# Fitting a minibinder to a Brachionus UfSP1/2/DUB catalytic domain

How can a small protein hold on to a surface that mixes oily side chains with charges of both signs? It has to cover the nonpolar patches without cutting charged groups off from water or a partner. That is the problem posed by this site on a UfSP1/2/DUB catalytic domain-containing protein from Brachionus. All structures and effects on binding described here come from computer prediction, not from laboratory measurement.

Target sequence: MSLDLIKLEDFQNQLAFTKNFDKISCVKGPYDYFHYKCDGYNDVGYGCGYRTTQTICSWIKNQILEENFKFSSNLKVVDQPSVLEIQKILVECGDKPSNFIGSKDWIGCFEASIVIDYLYNVPCKILHCNPGTLKNHYQDLLNHFENFASPVMMGGDLDNASKGVLGIGNSIHDSFVLIADPHYSVPKANQTELIKNEWIAWRSINSFDNSSFYNFCLPQKKYLSK

Starting binder, 91 residues: SLKAKKAEYMLSRVQRLPQKAVDLGWTEEQYLDVASNRTQLFIDFLADPKQDDPDVTEEEEKELKEMMEYALKLREELKEEQKEFDKRKAQ

Co-folded model of the target and the binder:
Amino acid sequence: MSLDLIKLEDFQNQLAFTKNFDKISCVKGPYDYFHYKCDGYNDVGYGCGYRTTQTICSWIKNQILEENFKFSSNLKVVDQPSVLEIQKILVECGDKPSNFIGSKDWIGCFEASIVIDYLYNVPCKILHCNPGTLKNHYQDLLNHFENFASPVMMGGDLDNASKGVLGIGNSIHDSFVLIADPHYSVPKANQTELIKNEWIAWRSINSFDNSSFYNFCLPQKKYLSK
Amino acid sequence: SLKAKKAEYMLSRVQRLPQKAVDLGWTEEQYLDVASNRTQLFIDFLADPKQDDPDVTEEEEKELKEMMEYALKLREELKEEQKEFDKRKAQ
Repeated sequence: MSLDLIKLEDFQNQLAFTKNFDKISCVKGPYDYFHYKCDGYNDVGYGCGYRTTQTICSWIKNQILEENFKFSSNLKVVDQPSVLEIQKILVECGDKPSNFIGSKDWIGCFEASIVIDYLYNVPCKILHCNPGTLKNHYQDLLNHFENFASPVMMGGDLDNASKGVLGIGNSIHDSFVLIADPHYSVPKANQTELIKNEWIAWRSINSFDNSSFYNFCLPQKKYLSK
Repeated sequence: SLKAKKAEYMLSRVQRLPQKAVDLGWTEEQYLDVASNRTQLFIDFLADPKQDDPDVTEEEEKELKEMMEYALKLREELKEEQKEFDKRKAQ
């Protein structure tokens, strides 16, 4: 029926390294970890952008559900899309040719922004980070988590794997981003394995490739606080 | 052409944003930030030689030039609105 996915809400609290930060700002509210083959569709090799988009969509869906409950409103609630549904949306919007549907072509932050806008009427901001400038954009990411607290997609050209960014943390000597790597390809995720093998883990901003372009998709939907 | 279809979609995303901001209850600061980012992305797409498409017709090329002129004008208007917002915030 529904997918039995690992829950990402406050996942940083299960990571021992989290205790090292003086300042931390992470995604707030419930959402799910989407990864390769998690729904029986074999997307190994190309699906990371689709799965990261699904993770973000699960968060947005849950925020709309909470808005409807809290304010007794009747906003339309749309489930996170399948890989094929994402491809169909991109063709319908004119972003891709019709043979994109069913292809093994990857997607990135711009495509994710189209899908999120189409399904949820949530605009996204796109950050472009020239090679070697990633740490210059740390404050932009911090501001996003403090003001919106939604998950974020990260992509690039040389380090081109799409991945989720779930938070940001500072120690006295270094800055870190919490990465959800969707390349985990075991159909049913095991939380102990995700932690042990660092499929969801803090990464130093200095550990990324200085020769790579990076971009981010920042959904401009605010977490509904109490 | 594919370029022209994508440009039309991106234009609509820029043009619909003011009504979206009203519908979503955005602050002026939030609107200016997103509108500026989206407008610049559109300018970058229209100017990118990697997006050149041999199937673009002469009529589509005229439309694409009009879109660029619109986007550049909007970018300047948003810069002016940002300046006015910054003045009010500093008072």

The binder lays its first two helices and their connecting loop against the target. Each mutant is made from the running best and compared with it, beginning with the starting design.

## W26L/L41H

Should I worry that W26L/L41H might wreck binding?

Result: Yes, binding is predicted to worsen greatly. The binder's loop residue Trp26 rests on target Pro123, and its Leu41, in helix 2, lies against target Ile126 and His128. The mutant has no reliable placement on the target. Shrinking the ring or putting polar histidine beside isoleucine could each be responsible.

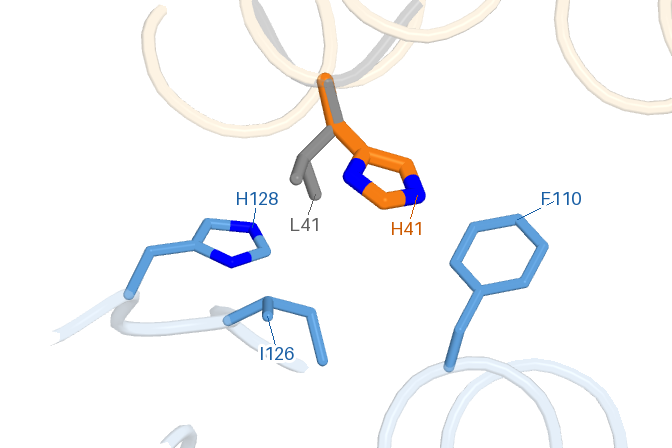
L41H laid onto the earlier pose near target Phe110, Ile126 and His128, with the old side chain gray, the new one orange and target residues blue. In every panel, a dashed line is a polar contact in that particular model; a bond that most other predictions lack is treated as absent in the text.

## L24R

What consequence does L24R have for binding?

Result: Predicted binding becomes much weaker. Binder Leu24, in helix 1, touches target Pro123, whereas the arginine mutant finds no convincing pose. A long, positive side chain may be unwelcome near the target's Lys221.

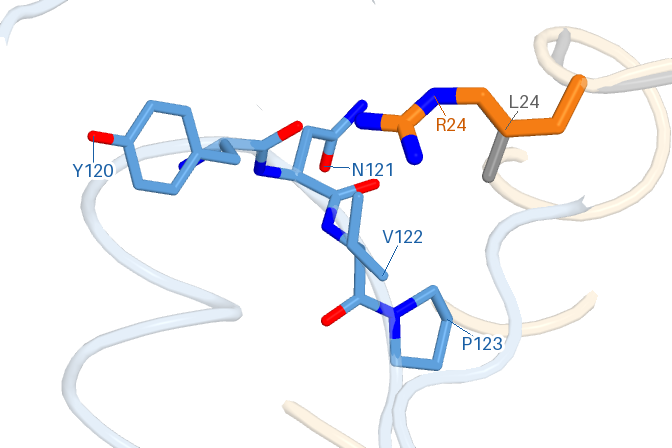
L24R laid onto the earlier pose near target Tyr120, Asn121, Val122 and Pro123.

## Q30Y

Would Q30Y make the binder better?

Result: Probably not; it looks far worse in the prediction. Gln30, in the binder's helix 2, sits against target Phe148. Tyrosine could in principle pair with that ring, but no trustworthy complex emerges, perhaps because it is too bulky and rigid for the space.

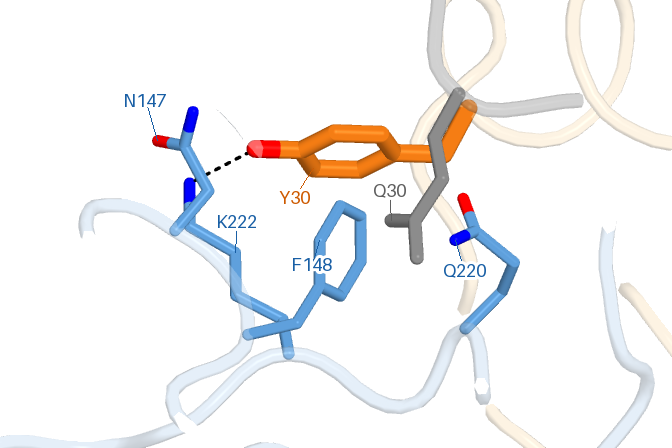
Q30Y near target Asn147, Phe148, Gln220 and Lys222.

## D33E

Is there a risk that D33E spoils binding?

Result: Yes, a large loss is predicted. Asp33, in the binder's helix 2, forms a salt bridge with target Lys125. Glutamate keeps the charge but adds a methylene, and the pose becomes uncertain. The pairing seems to depend on reach as well as charge.

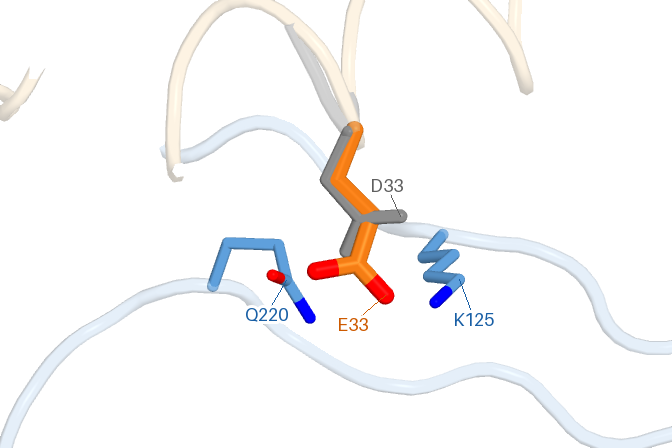
D33E laid onto the earlier pose near target Lys125 and Gln220.

## R13M/L24K

How does R13M/L24K affect binding?

Result: Computed binding becomes far weaker. In the binder's helix 1, Arg13 pairs with target Asp117 and Leu24 meets target Pro123; the mutant cannot be placed with confidence. Methionine cannot form that salt bridge, and lysine brings the same charge as the earlier arginine at 24, so either may contribute.

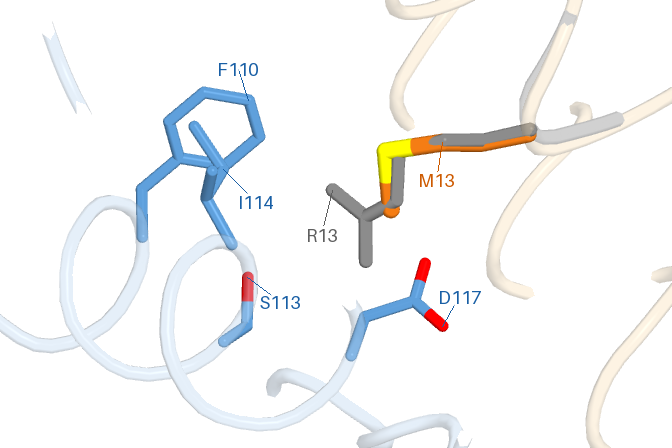
R13M laid onto the earlier pose near target Phe110, Ser113, Ile114 and Asp117.

## V34Y/L41Y

Would V34Y/L41Y improve the binder?

Result: Probably not; the modelled outcome is much worse. Along the binder's helix 2, Val34 contacts target Gln220, and Leu41 contacts target Ile126 and His128. With tyrosines there, no dependable pose is found. Either ring might crowd a place that a smaller aliphatic side chain fits.

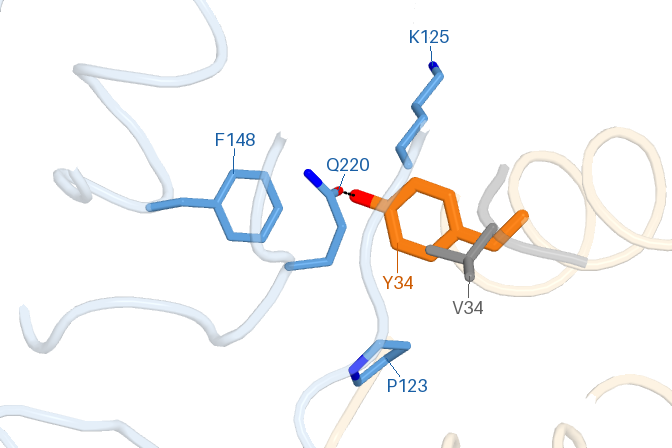
V34Y near target Pro123, Lys125, Phe148 and Gln220.

## L24V/D33A

Should I be concerned about L24V/D33A?

Result: Yes, binding is expected to suffer badly. Valine shortens the binder side chain that reaches target Pro123, and alanine removes the acid that pairs with target Lys125. The mutant's position is unresolved. Losing the salt bridge is a plausible cause, though the two mutations are not separated.

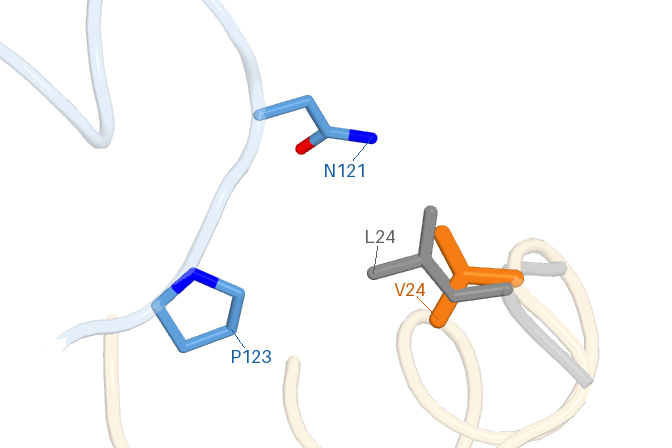
L24V laid onto the earlier pose near target Asn121 and Pro123.

## W26S

What does W26S do to binding?

Result: Predicted binding weakens sharply. Binder Trp26 offers target Pro123 a broad aromatic face, a common partner for proline. Serine offers almost no nonpolar surface, and the complex is no longer well defined. The tryptophan may also support the binder's own loop.

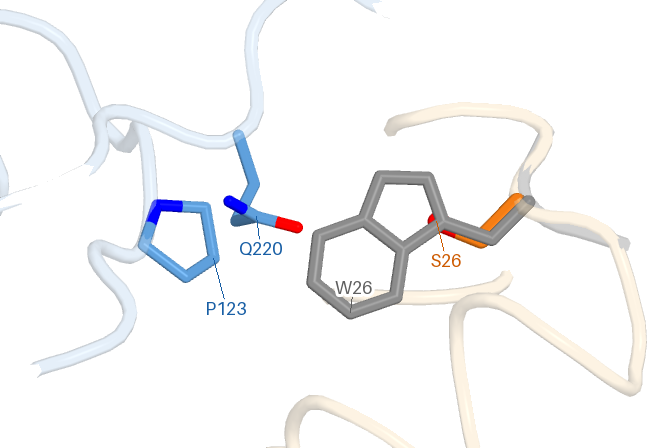
W26S laid onto the earlier pose near target Pro123 and Gln220.

## L2F/K20H/L24D

Would L2F/K20H/L24D make a better binder?

Result: Probably, yes; predicted binding improves, and this mutant becomes the running best. All three positions lie in the binder's helix 1. Phe2 keeps leucine's contact with target Pro97 but loses target Lys96. His20 gives up lysine's salt bridge to target Asp117 and hydrogen bond to target Asn121, and instead nestles against Asn121 and Pro123.

Binder Asp24 leaves target Pro123 and forms a salt bridge with target Lys221. That pairing would fit the poor showing of positive residues at 24, but no one mutation can be given the credit.

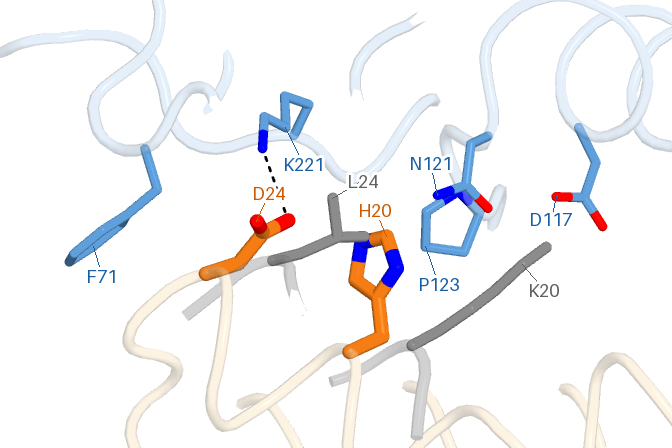
K20H/L24D near target Phe71, Asp117, Asn121, Pro123 and Lys221.

## K5L

Could K5L damage binding?

Result: Yes, and the predicted damage is large. In the running best, Lys5 of binder helix 1 lies along target Cys93 and Gly94 and hydrogen-bonds to the backbone of target Glu92. Leucine has no side-chain donor, which may be why the mutant lacks a credible pose.

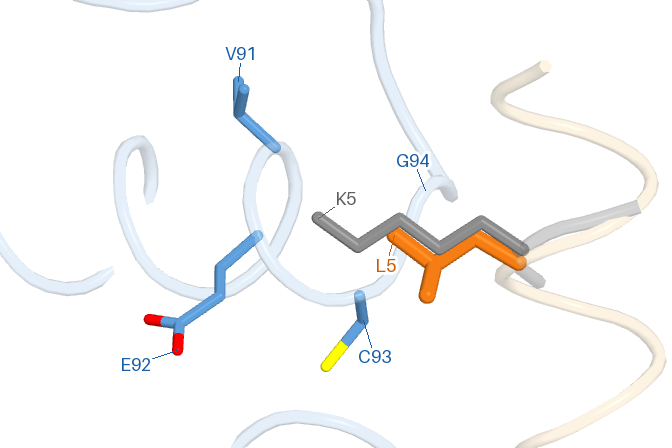
K5L laid onto the earlier pose near target Val91, Glu92, Cys93 and Gly94.

## D24F/T27W

What effect does D24F/T27W have on binding?

Result: Modelled binding becomes much weaker. Binder Asp24 pairs with target Lys221, while Thr27, in the binder's loop, only grazes target Lys222. The mutant has no settled placement. Both the lost charge pair and the added aromatic bulk are possible causes.

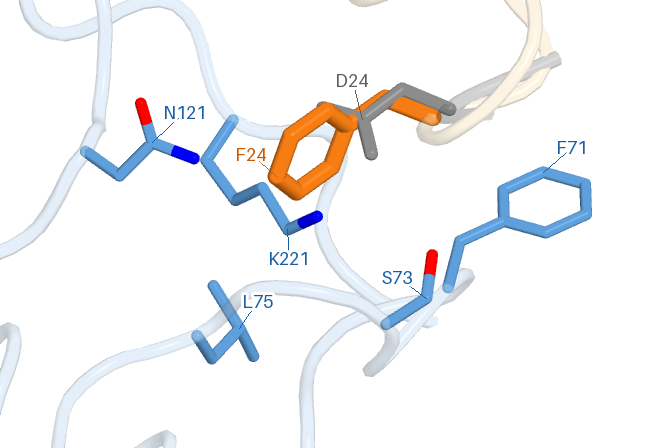
D24F laid onto the earlier pose near target Phe71, Ser73, Leu75, Asn121 and Lys221.

## V14I/W26Y/D33E

Would V14I/W26Y/D33E help?

Result: Probably not; the prediction is far worse, with no reliable pose. Val14, in binder helix 1, has no lasting target contact. Tyrosine shrinks the binder's ring on target Pro123, and glutamate lengthens its acid at target Lys125. D33E is very costly alone in the starting design, so this says little about the other two mutations.

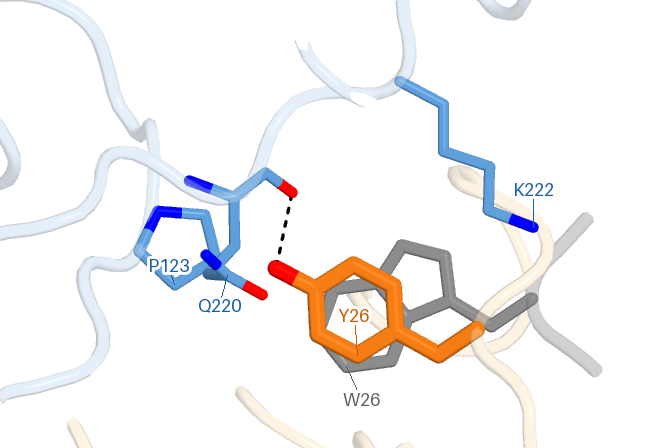
W26Y near target Pro123, Gln220 and Lys222.

## Y31F/K50D

Should I worry about Y31F/K50D?

Result: No, binding is predicted to improve greatly, and this becomes the running best. The mutations remove a hydroxyl in binder helix 2 and reverse a charge in a binder loop. Neither position steadily touches the target, before or after. Elsewhere, binder Arg38 gains a hydrogen bond to target Ser113. An indirect effect on the binder's shape is possible, but the contacts do not reveal which mutation matters or why.

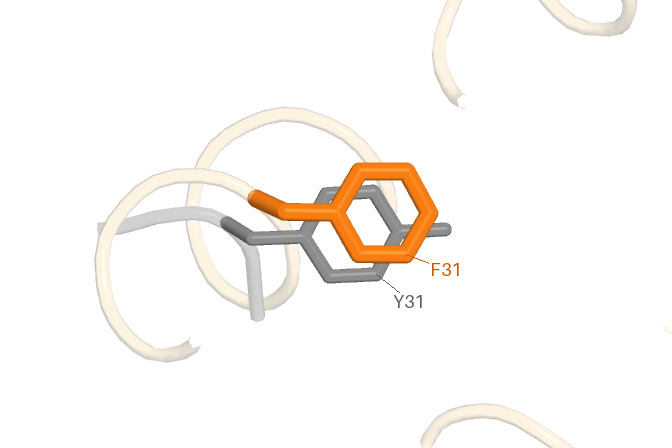
Y31F, with no target residue close enough to be drawn.

## L17K/D24H

What consequence does L17K/D24H have?

Result: Predicted binding becomes far weaker. In binder helix 1, Leu17 rests on target Pro123, while Lys17 holds no steady contact. Binder His24 touches target Pro123 and Lys221 and makes a backbone-to-backbone hydrogen bond with target Lys222, but aspartate's salt bridge is gone.

Other contacts shift too. The binder gains hydrogen bonds from Tyr9 to target Asp117 and from the Asp23 backbone to target Lys221, and its Trp26 reaches target Phe148. Its His20 loses target Pro123, and its Arg38 loses target Ser113. The new contacts apparently cannot repay the lost packing and charge pairing.

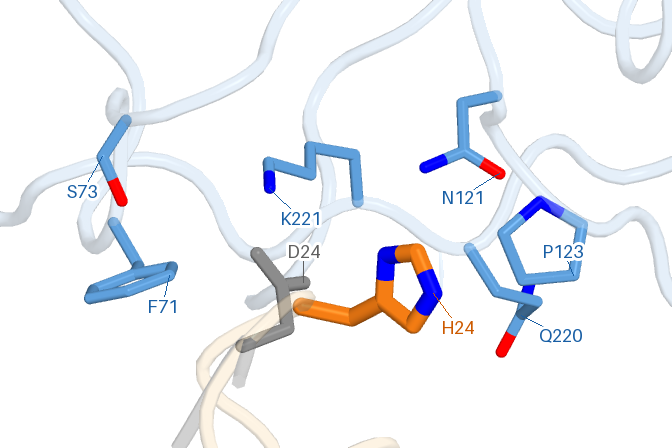
D24H near target Phe71, Ser73, Asn121, Pro123, Gln220 and Lys221.

## F2L

Would F2L make the binder better?

Result: Probably, yes; computed binding improves, and this becomes the running best. At the start of binder helix 1, Phe2 touches only target Pro97, whereas the restored leucine meets target Gly94, Lys96 and Pro97. Binder Tyr9 loses contact with target Ile114. Leucine seems to fit this loop better than a flat ring, suggesting that the earlier triple mutant gained despite L2F.

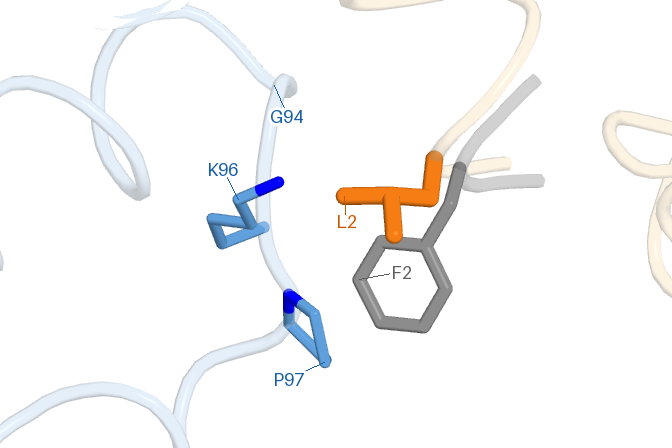
F2L near target Gly94, Lys96 and Pro97.

## What does this target want from a binder?

The best design overall carries K20H/L24D/Y31F/K50D. Its interface is confidently modelled, and it is predicted to bind far better than the starting design.

Final sequence: SLKAKKAEYMLSRVQRLPQHAVDDGWTEEQFLDVASNRTQLFIDFLADPDQDDPDVTEEEEKELKEMMEYALKLREELKEEQKEFDKRKAQ

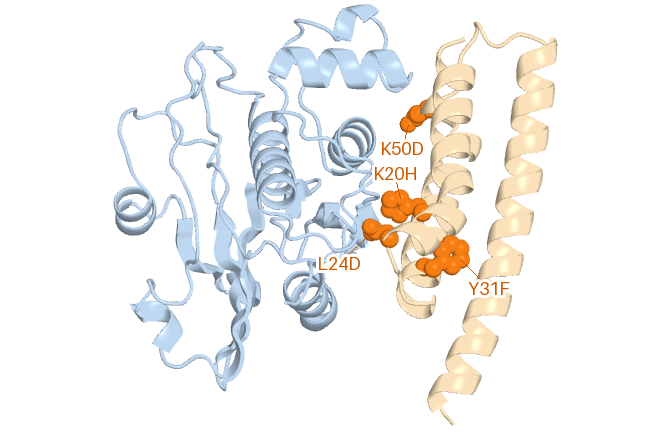
The whole final complex, with the target pale blue, the binder pale orange and side chains that differ from the start as orange spheres.

The predictions favor covering target Pro123 with the binder's Leu17, His20 and large aromatic Trp26. Around that patch they favor matched charges: binder Asp33 with target Lys125, Asp24 with target Lys221, Arg13 with target Asp117, and Lys6 with target Asp95. Of these, only Asp33 is changed on its own, and even glutamate is a poor substitute.

In binder helix 1, the predictions prefer leucine at 2 and a hydrogen-bonding lysine at 5, with Tyr9 on target Cys93 and Met10 on target Phe110. In helix 2 they retain the modestly sized Gln30, Val34 and Leu41, while Asn37 and Arg38 hydrogen-bond to the target backbone at Ile126 and Cys124. Away from the interface, they favor binder Phe31 and Asp50 as a pair.

The changes to avoid, on these predictions, are a positive charge at binder position 24, a small residue at 26, leucine at 5 and tyrosine at 30. Extra bulk at 34 and 41 and lysine at 17 are also suspect, though seen only in combinations.